Side-chain swaps in an antibody Fv modelled against MxaD

The target was the MxaD protein of Pseudomonadota: MRALALAAAVVAMASGAATAHGPTRQKLVESVEIDKPVEKVWAVIGNFDALSKWHPVIASSVADKGNDIGSTRHLVLKAPGDPSFDEVLDKYDAGAHSYKYEIPKVDPKVLPVNNYTSTLSVSDNGKGGSTVEWKGAFYRGYMLNDPPEDLNDENSVKAVRGVYRAGLDNLKKVVETAP

The starting Fv, numbered sequentially along each chain, was: VH: EVQLVQSGPELKKPGASVKVSCKASGYTNTDVGINWVRQAPGQGLEWMGWIDAYTGKPTYADDFKGRFVFSLDTSVSTAYLQISSLKAEDTAVYYCERSSSNPNWGQGTLVTVSS VL: DIQVTQSPSSLSASVGDRVTITCITSTDIDKFLNWYQQKPGKVPKLLISGALFRHPGVPSRFSGSGSGTDFTLTISSLQPEDVATYYCLQDYTWGETFGQGTKVEIK

Structure prediction before any mutation:
Amino acid sequence: MRALALAAAVVAMASGAATAHGPTRQKLVESVEIDKPVEKVWAVIGNFDALSKWHPVIASSVADKGNDIGSTRHLVLKAPGDPSFDEVLDKYDAGAHSYKYEIPKVDPKVLPVNNYTSTLSVSDNGKGGSTVEWKGAFYRGYMLNDPPEDLNDENSVKAVRGVYRAGLDNLKKVVETAP
Amino acid sequence: EVQLVQSGPELKKPGASVKVSCKASGYTNTDVGINWVRQAPGQGLEWMGWIDAYTGKPTYADDFKGRFVFSLDTSVSTAYLQISSLKAEDTAVYYCERSSSNPNWGQGTLVTVSS
Amino acid sequence: DIQVTQSPSSLSASVGDRVTITCITSTDIDKFLNWYQQKPGKVPKLLISGALFRHPGVPSRFSGSGSGTDFTLTISSLQPEDVATYYCLQDYTWGETFGQGTKVEIK
Repeated sequence: MRALALAAAVVAMASGAATAHGPTRQKLVESVEIDKPVEKVWAVIGNFDALSKWHPVIASSVADKGNDIGSTRHLVLKAPGDPSFDEVLDKYDAGAHSYKYEIPKVDPKVLPVNNYTSTLSVSDNGKGGSTVEWKGAFYRGYMLNDPPEDLNDENSVKAVRGVYRAGLDNLKKVVETAP
Repeated sequence: EVQLVQSGPELKKPGASVKVSCKASGYTNTDVGINWVRQAPGQGLEWMGWIDAYTGKPTYADDFKGRFVFSLDTSVSTAYLQISSLKAEDTAVYYCERSSSNPNWGQGTLVTVSS
Repeated sequence: DIQVTQSPSSLSASVGDRVTITCITSTDIDKFLNWYQQKPGKVPKLLISGALFRHPGVPSRFSGSGSGTDFTLTISSLQPEDVATYYCLQDYTWGETFGQGTKVEIK
């Protein structure tokens, strides 16, 4: 607690013109190695509406146009109050085992991001298994200067990383234990 | 306030290797990444790639896949750029830059490759 | 790869003039374009992020506009201290691309 207080004091003491910090675009890449062929993994993740089948914090995932570009999936989270938001499919390439999507709008208390884009893909790892890669690019949840701590760049990245890790770790379990 | 302090200038011969360090001073959150940017003398800025400061996983621009290696030593809050098999065209100032809402650039490291 | 074409490569203007610098991208990057200022012998300084957002300490004479593929940095009234090279940077995806730079001088 003293170290955090000293760090906060240092930030405050350096706070002249520097208190007015604009957002920068943050990037994040997470991955998992799965001991199953690419087609086995793609069968689980490849449909845009499939997120709730493998991501442990997603209660439901319903897409209005399947895997067509512009399809919107409505996500309901497993959390008090059933928070929800929409994601829009921007690119879909079944041959490359990849799709790209964005979040047009989300409550920062639910996910502390703005202008979020992401790509989910799977590829052959050269050892008979697969690498699943989940990439995000976004601004923090508070676009004005001097963000609240929970909506600053660092905690926005931490929140998204938590979502990606939870999903990827459970995906590995789901795919590797399937008959 | 985070400051990035880079290692001093290097004079090398073609074929040698160099390792540029980029030390973060002050408090550092490991969730944001470090970019590497090159500027040849009299030329523009060129993005070389990025390293995730939490996982240590690098991503390279196409022109920098191969002889350029990014790494981290989190015990000393330092990112590294290593260039092997140096060529004359590698002569440049190399910058590190922290991916945060308050972008912080290192002062740059001049690497000169001359026979 | 997303290509960025910045123009002009250089310009010379009088104090008080309006200066416009343009970046055009090879693909739609929404608004994920940044503007940097680099004075001789100095490290680059971020002026504008997200095409439009002016960073702290940046004078109000600097403004950004555009989205999609066409982006503009405007200096509404050029001052002597604005002599620098200006770069745009797209950071839409995992690869970033700088424009070639625009050297701004006072005539």

Binding was never measured, and every structure and outcome described here is a computational prediction.

With heavy-chain N29R and S99T and light-chain T93P applied, predicted binding fell sharply below that of the starting design. In the CDR-H1 loop, N29 had rested against target E154, while S99 in CDR-H3 and T93 in CDR-L3 only grazed the target. The candidate could not be placed reliably, so no contacts explained the loss. Proline may have strained CDR-L3, but the swaps were not separated.

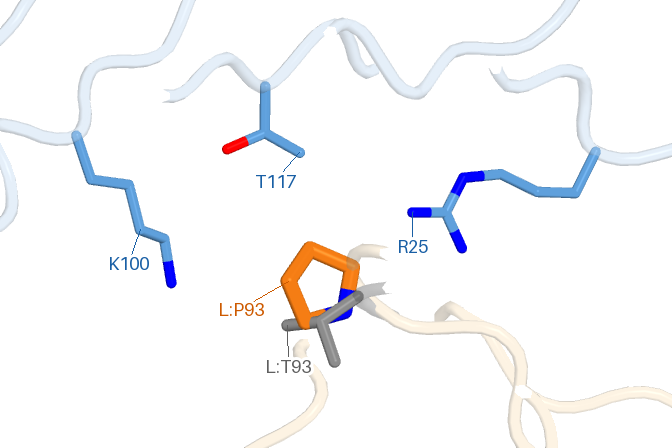
Light-chain T93P near target R25, K100 and T117, with the old side chain gray, the new one orange and target residues blue. Each close-up shows one of several predicted models, with close polar atoms joined by dashes; a bond that most other predictions lack is treated as absent in the text.

In this binder, heavy-chain R98K and S100R reduced predicted binding. R98, in CDR-H3, had formed a salt bridge with target E154, whereas the shorter lysine found no stable partner. R100 merely kept the serine's backbone hydrogen bond to target T24. Adding positive charge near the target's acidic helix thus produced no new pairing, and the lost bridge may have contributed.

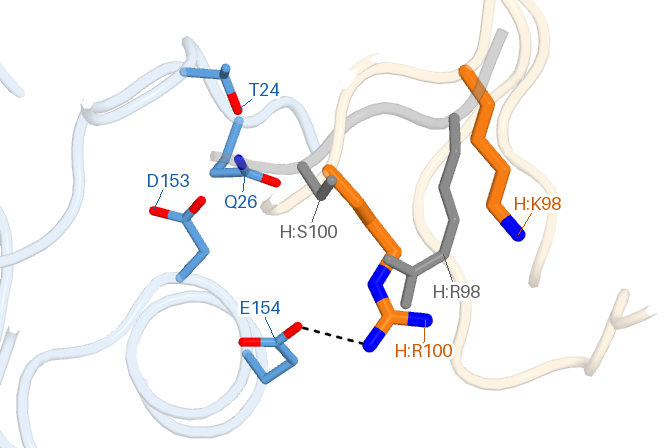
Heavy-chain S100R and R98K near target T24, Q26, D153 and E154.

For light-chain F53Y and W94F, the prediction was essentially unchanged, and the starting design remained the incumbent. In CDR-L2, tyrosine kept the contact with target P23 and exchanged G22 for M143 and L144. In CDR-L3, phenylalanine lay against target K27, K135 and G136 just as tryptophan had, suggesting that a smaller ring sufficed.

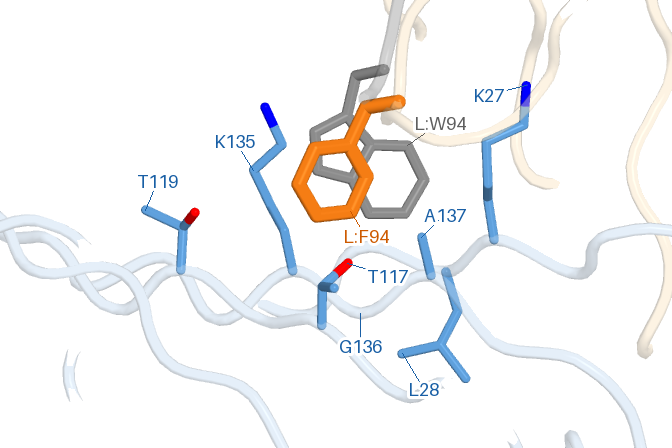
Light-chain W94F near target K27, K135 and G136.

Predicted binding with heavy-chain D31G and P103W worsened. D31 had contacted target V157 and K158 and formed a salt bridge with R161, while P103 of CDR-H3 sat against target T24. One swap removed a side chain and the other added considerable bulk, but the modelled complex was too uncertain to show which mattered.

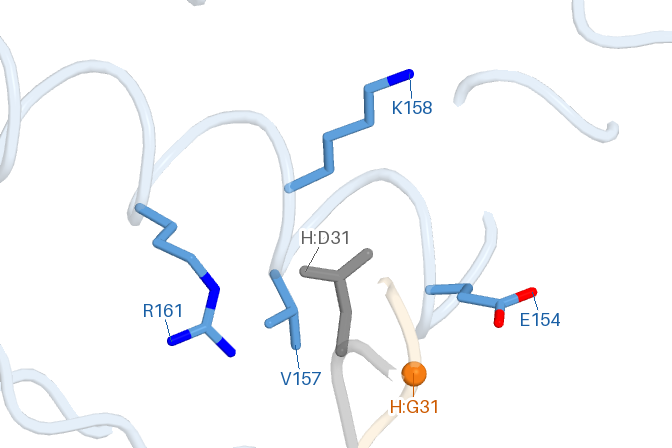
Heavy-chain D31G near target E154, V157, K158 and R161.

The candidate carrying heavy-chain W50Q and D52I looked like a large step backward in the model. Within CDR-H2, W50 had covered target K27, and D52 had paired with target R161 despite lying near the similarly charged E30. No dependable arrangement emerged. Losing an aromatic surface and a polar partner together was a plausible cause.

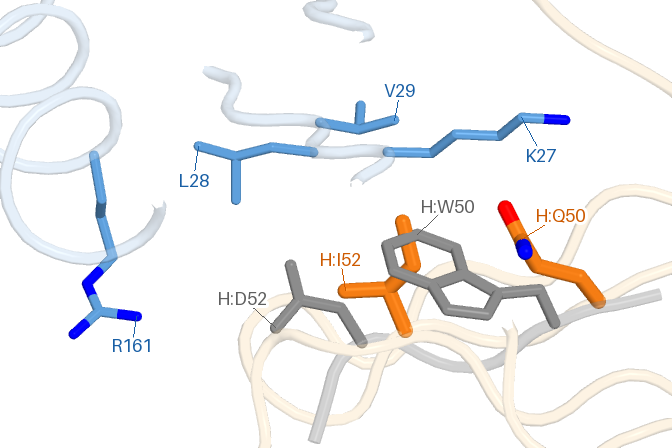
Heavy-chain D52I and W50Q near target K27, L28, V29 and R161.

Within the binder, light-chain N34W and W94H greatly decreased predicted affinity. N34, in CDR-L1, had made no persistent target contact, whereas W94 had lain against target K27, K135 and G136. The model did not settle on a binding mode. Since position 94 had already accepted a smaller ring, crowding by W34 was a reasonable but unproven suspicion.

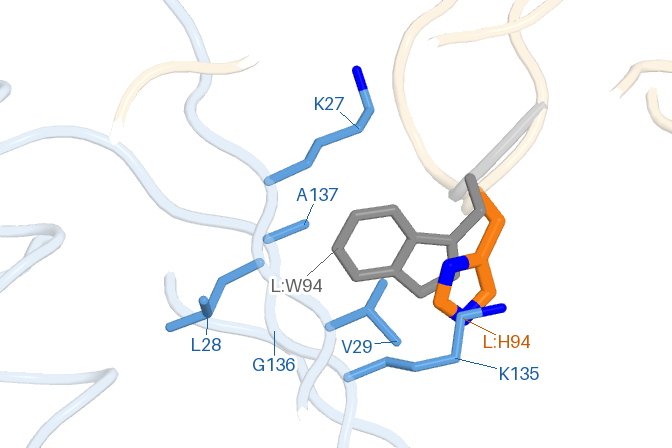
Light-chain W94H, laid onto the earlier design's pose, near target K27, K135 and G136.

With heavy-chain S99P and light-chain D91E and T93I applied, binding was predicted to weaken. D91, in CDR-L3, had rested against target R25, while the other residues had been peripheral. The candidate's placement was again unreliable, leaving it unclear whether the rigid proline, the longer acid or the nonpolar isoleucine was responsible.

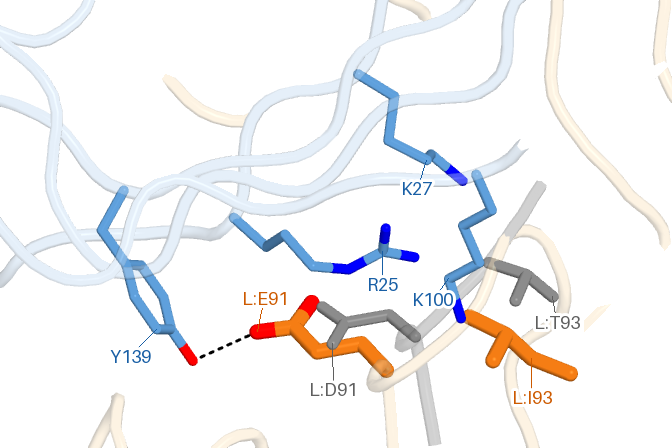
Light-chain D91E and T93I near target R25, K27, K100 and Y139.

In this binder, light-chain F32H and T93Y boosted predicted binding, and the candidate became the incumbent. In CDR-L1, histidine preserved the phenylalanine's contacts with target R25, N115 and Y139 and added a hydrogen bond to R25. Y93 reached further than threonine, lying against target K100 and T117 and hydrogen bonding to D90. Neighbouring light-chain Y92 gained bonds to target E102 and T117, although CDR-H1 lost some contact. Rings with polar groups appeared to suit this charged surface.

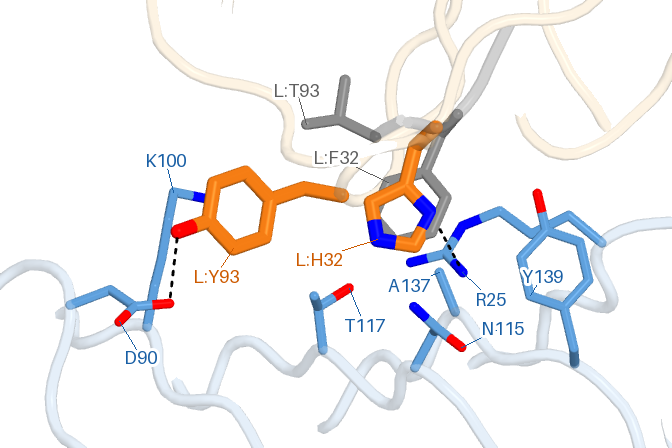
Light-chain F32H and T93Y near target R25, D90, K100, N115, T117 and Y139.

For heavy-chain N102G and light-chain P56R, the prediction improved on the incumbent, and both swaps were carried forward. N102 in CDR-H3 had only brushed target T24, whereas glycine made a backbone hydrogen bond to H21. P56 in CDR-L2 had touched target H21, whereas arginine formed a salt bridge with D146 and a backbone bond to N145. Heavy-chain S99 and light-chain N34 also gained hydrogen bonds, to target T24 and Y139 respectively. Backbone freedom and complementary charge could both have helped.

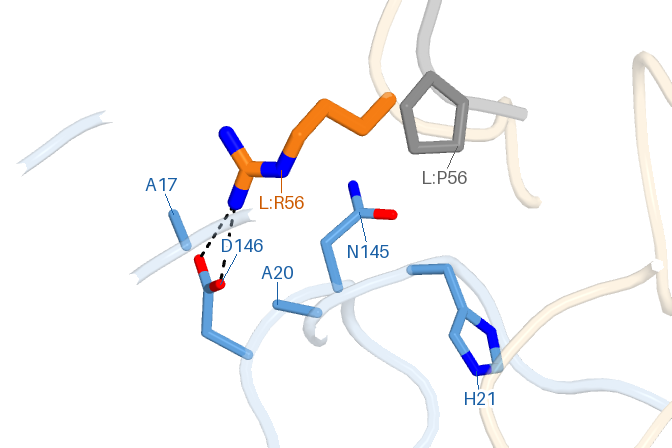
Light-chain P56R near target H21, N145 and D146.

Predicted binding with heavy-chain S100D and light-chain S49A held, and the incumbent was retained. S100 now only skirted the target, and aspartate did no more beside the similarly charged target D153. Alanine at framework position 49 gave up the serine's hydrogen bond to the backbone of target P23, which suggested that this bond was dispensable here.

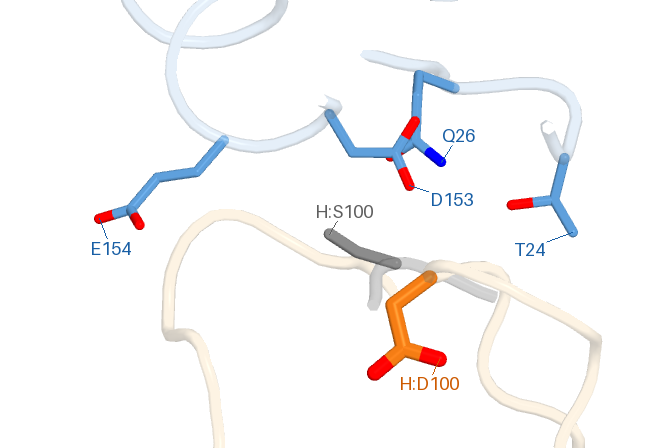
Heavy-chain S100D near target T24, Q26, D153 and E154.

The candidate with heavy-chain D31Y and D52Q looked equivalent to the incumbent in the model and was not adopted. Both aspartates had formed salt bridges with target R161. Y31 made no lasting contact, while Q52 kept only the hydrogen bond to the backbone of target V29. The bridges therefore seemed inessential, and the earlier losses involving these positions were hard to ascribe to charge alone.

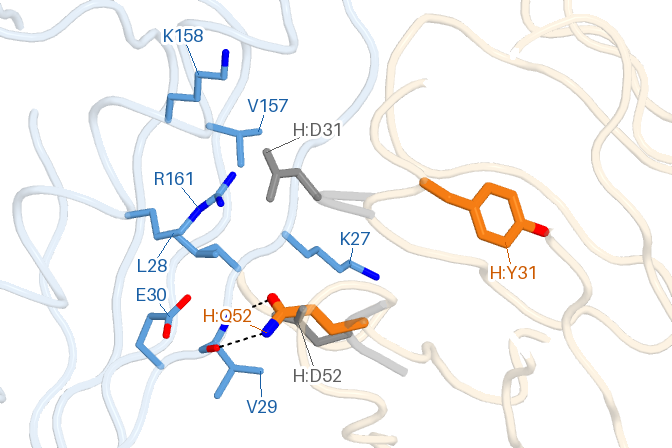
Heavy-chain D52Q and D31Y near target V29, E30, V157 and R161.

Within the binder, light-chain G50A and Y93N did not appreciably alter predicted affinity, so neither was kept. In CDR-L2, alanine replaced the glycine's backbone hydrogen bond to target Y139 with simple contact. N93 gave up the tyrosine's packing and its bond to target D90 but hydrogen bonded to K100. Heavy-chain D31 regained contacts with the target helix, so compensation was possible, but a ring at position 93 did not appear obligatory.

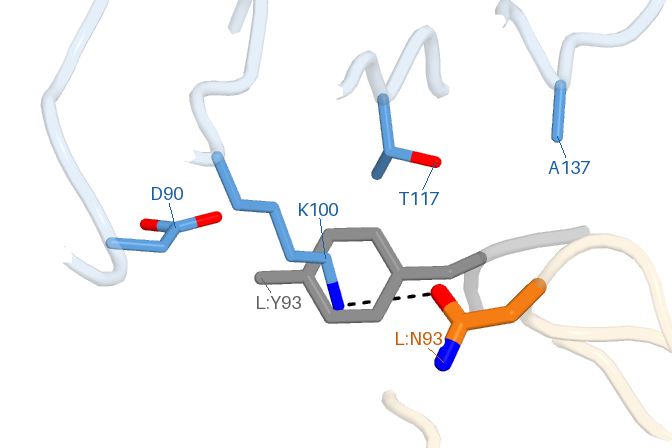
Light-chain Y93N near target D90, K100 and T117.

With heavy-chain S100L and S101N and light-chain F53Y applied, predicted binding was enhanced, giving a new incumbent. Leucine settled against target D153 and E154, which serine had scarcely reached, presumably using the nonpolar parts of those residues. N101 retained the serine's hydrogen bonds to this pair but lost the one to target H21. Y53 extended the phenylalanine's contact with target M143 to P23 and L144, and heavy-chain S99 gained a bond to target Q26. F53Y had earlier belonged to a neutral candidate, which pointed tentatively to CDR-H3, although the background had since changed.

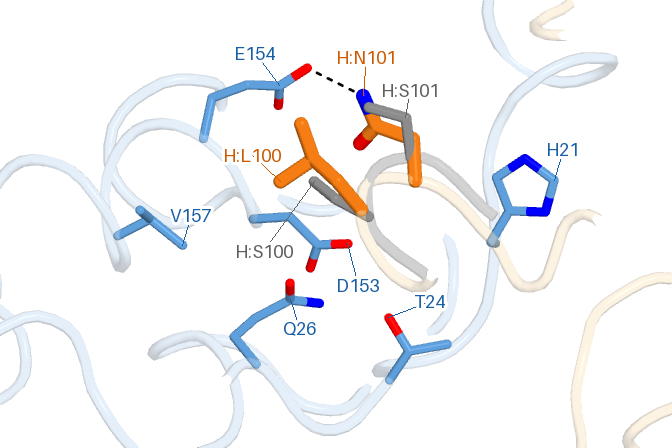
Heavy-chain S101N and S100L near target H21, D153 and E154.

In this binder, light-chain R56K and Y92M reduced predicted binding. Lysine still touched target N145 but lost the arginine's backbone bond there and its salt bridge with D146. Methionine kept the backbone bonds to target R25 and T117 but, lacking the ring and hydroxyl, lost the packing and hydrogen bond to E102. Either loss could have accounted for the decline.

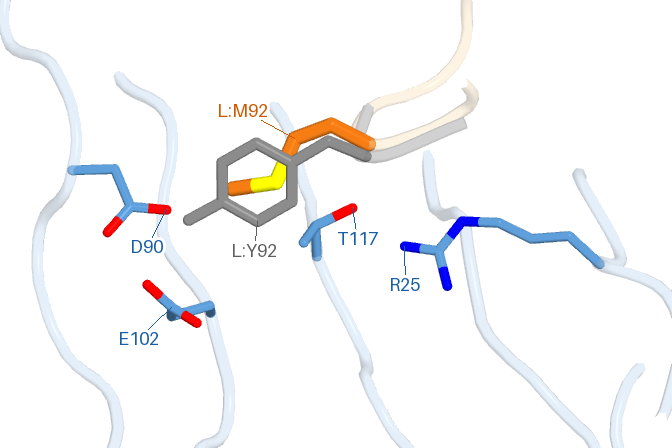
Light-chain Y92M near target R25, D90, E102 and T117.

For heavy-chain K57I and light-chain H55F, the prediction was stronger binding, and both entered the incumbent. In CDR-H2, isoleucine gave up the lysine's salt bridge with target E133 but stayed against V29, a natural hydrophobic partner. In CDR-L2, histidine had touched and hydrogen bonded to target G22, whereas phenylalanine spread along H21, G22, P23 and T24. Heavy-chain T55 and light-chain H32 also gained bonds to the backbone of target V29 and N115 respectively. Closer nonpolar fit may have outweighed the polar contacts surrendered.

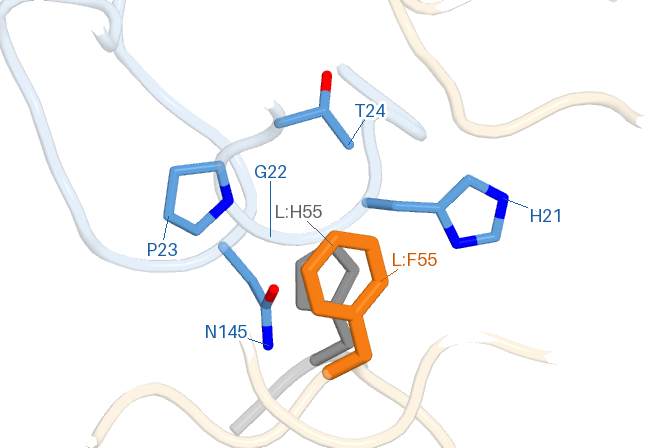
Light-chain H55F near target H21, G22, P23 and T24.

Predicted binding with light-chain F55H, D91S and W94D held, leaving the incumbent in place. Histidine covered less of the target loop but hydrogen bonded to the backbone of P23. S91 lost the salt bridge with target R25 while keeping its packing and backbone bond. D94 preserved the backbone bond to target K27 and turned the contact with K135 into a salt bridge. Gains and losses may have cancelled, but none of the replaced side chains appeared indispensable.

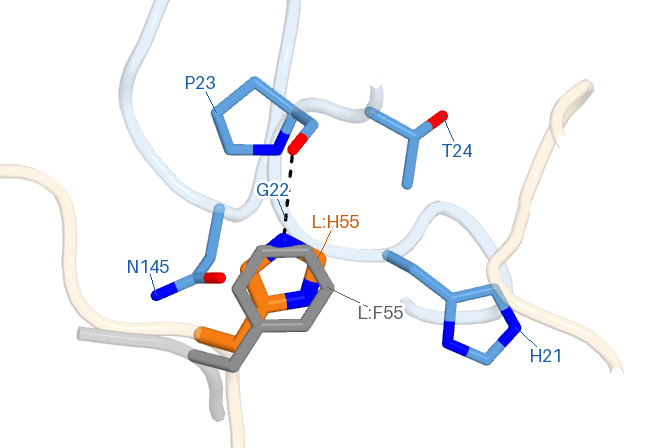
Light-chain F55H near target H21, G22, P23 and T24.

The candidate with heavy-chain S99D and light-chain D91N looked like a step backward in the model. D99 kept the backbone bonds to target T24 and Q26 but lost the serine's side-chain bond to Q26. N91 lost the salt bridge with target R25. Because S91 had lacked that bridge in a neutral candidate, suspicion fell more on position 99, although the swaps were not separated.

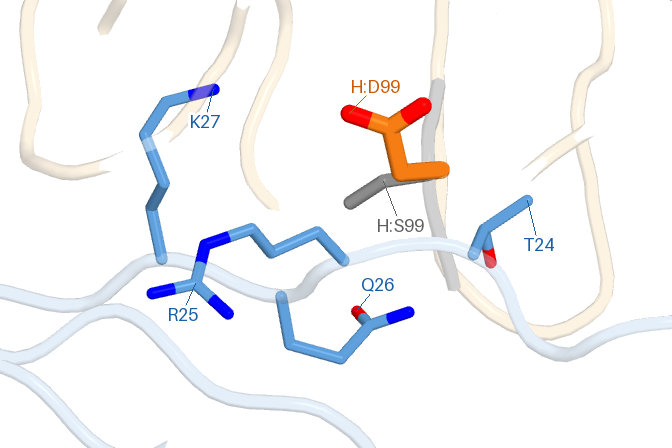
Heavy-chain S99D near target T24, R25, Q26 and K27.

The best design was therefore the last incumbent, carrying heavy-chain K57I, S100L, S101N and N102G and light-chain F32H, F53Y, H55F, P56R and T93Y. It had a confidently modelled interface and was predicted to bind far better than the starting design.

Its sequence was: VH: EVQLVQSGPELKKPGASVKVSCKASGYTNTDVGINWVRQAPGQGLEWMGWIDAYTGIPTYADDFKGRFVFSLDTSVSTAYLQISSLKAEDTAVYYCERSLNGPNWGQGTLVTVSS VL: DIQVTQSPSSLSASVGDRVTITCITSTDIDKHLNWYQQKPGKVPKLLISGALYRFRGVPSRFSGSGSGTDFTLTISSLQPEDVATYYCLQDYYWGETFGQGTKVEIK

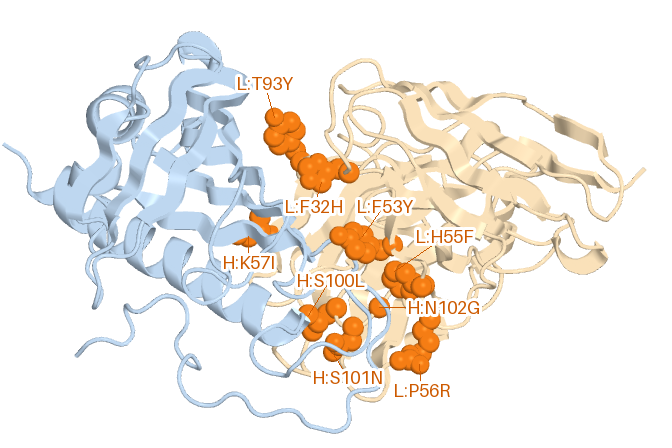
The whole final complex, with the target pale blue, the binder pale orange and side chains differing from the start as orange spheres.

Taken together, the predictions favored a binder that followed the target from H21 to V29. Heavy-chain S99 and light-chain positions 91, 92 and 94 held this stretch through backbone hydrogen bonds, and light-chain E96 paired with target K27. Nonpolar or aromatic side chains suited heavy-chain 50 and 57 over target K27 to V29, light-chain 55 over H21 to T24, and light-chain 53 beside M143 and L144. At target D153 and E154, the favored combination was heavy-chain L100 and N101, followed by a glycine. Polar rings suited light-chain 32 near target R25, and 92 and 93 near D90, E102 and T117, though asparagine could serve at 93. Arginine at light-chain 56 complemented target D146.

The predictions gave little weight to salt bridges with target R161 or E133, and a charge at heavy-chain 100 brought no evident benefit. They argued against replacing heavy-chain S99, since every candidate that did so fared worse, and against lysine in place of heavy-chain R98 or light-chain R56. Other swaps to avoid were tryptophan at light-chain 34 or heavy-chain 103, proline at light-chain 93, and removal of the rings of heavy-chain W50 or light-chain Y92. Because swaps were always made in groups, these preferences remained inferences about individual positions.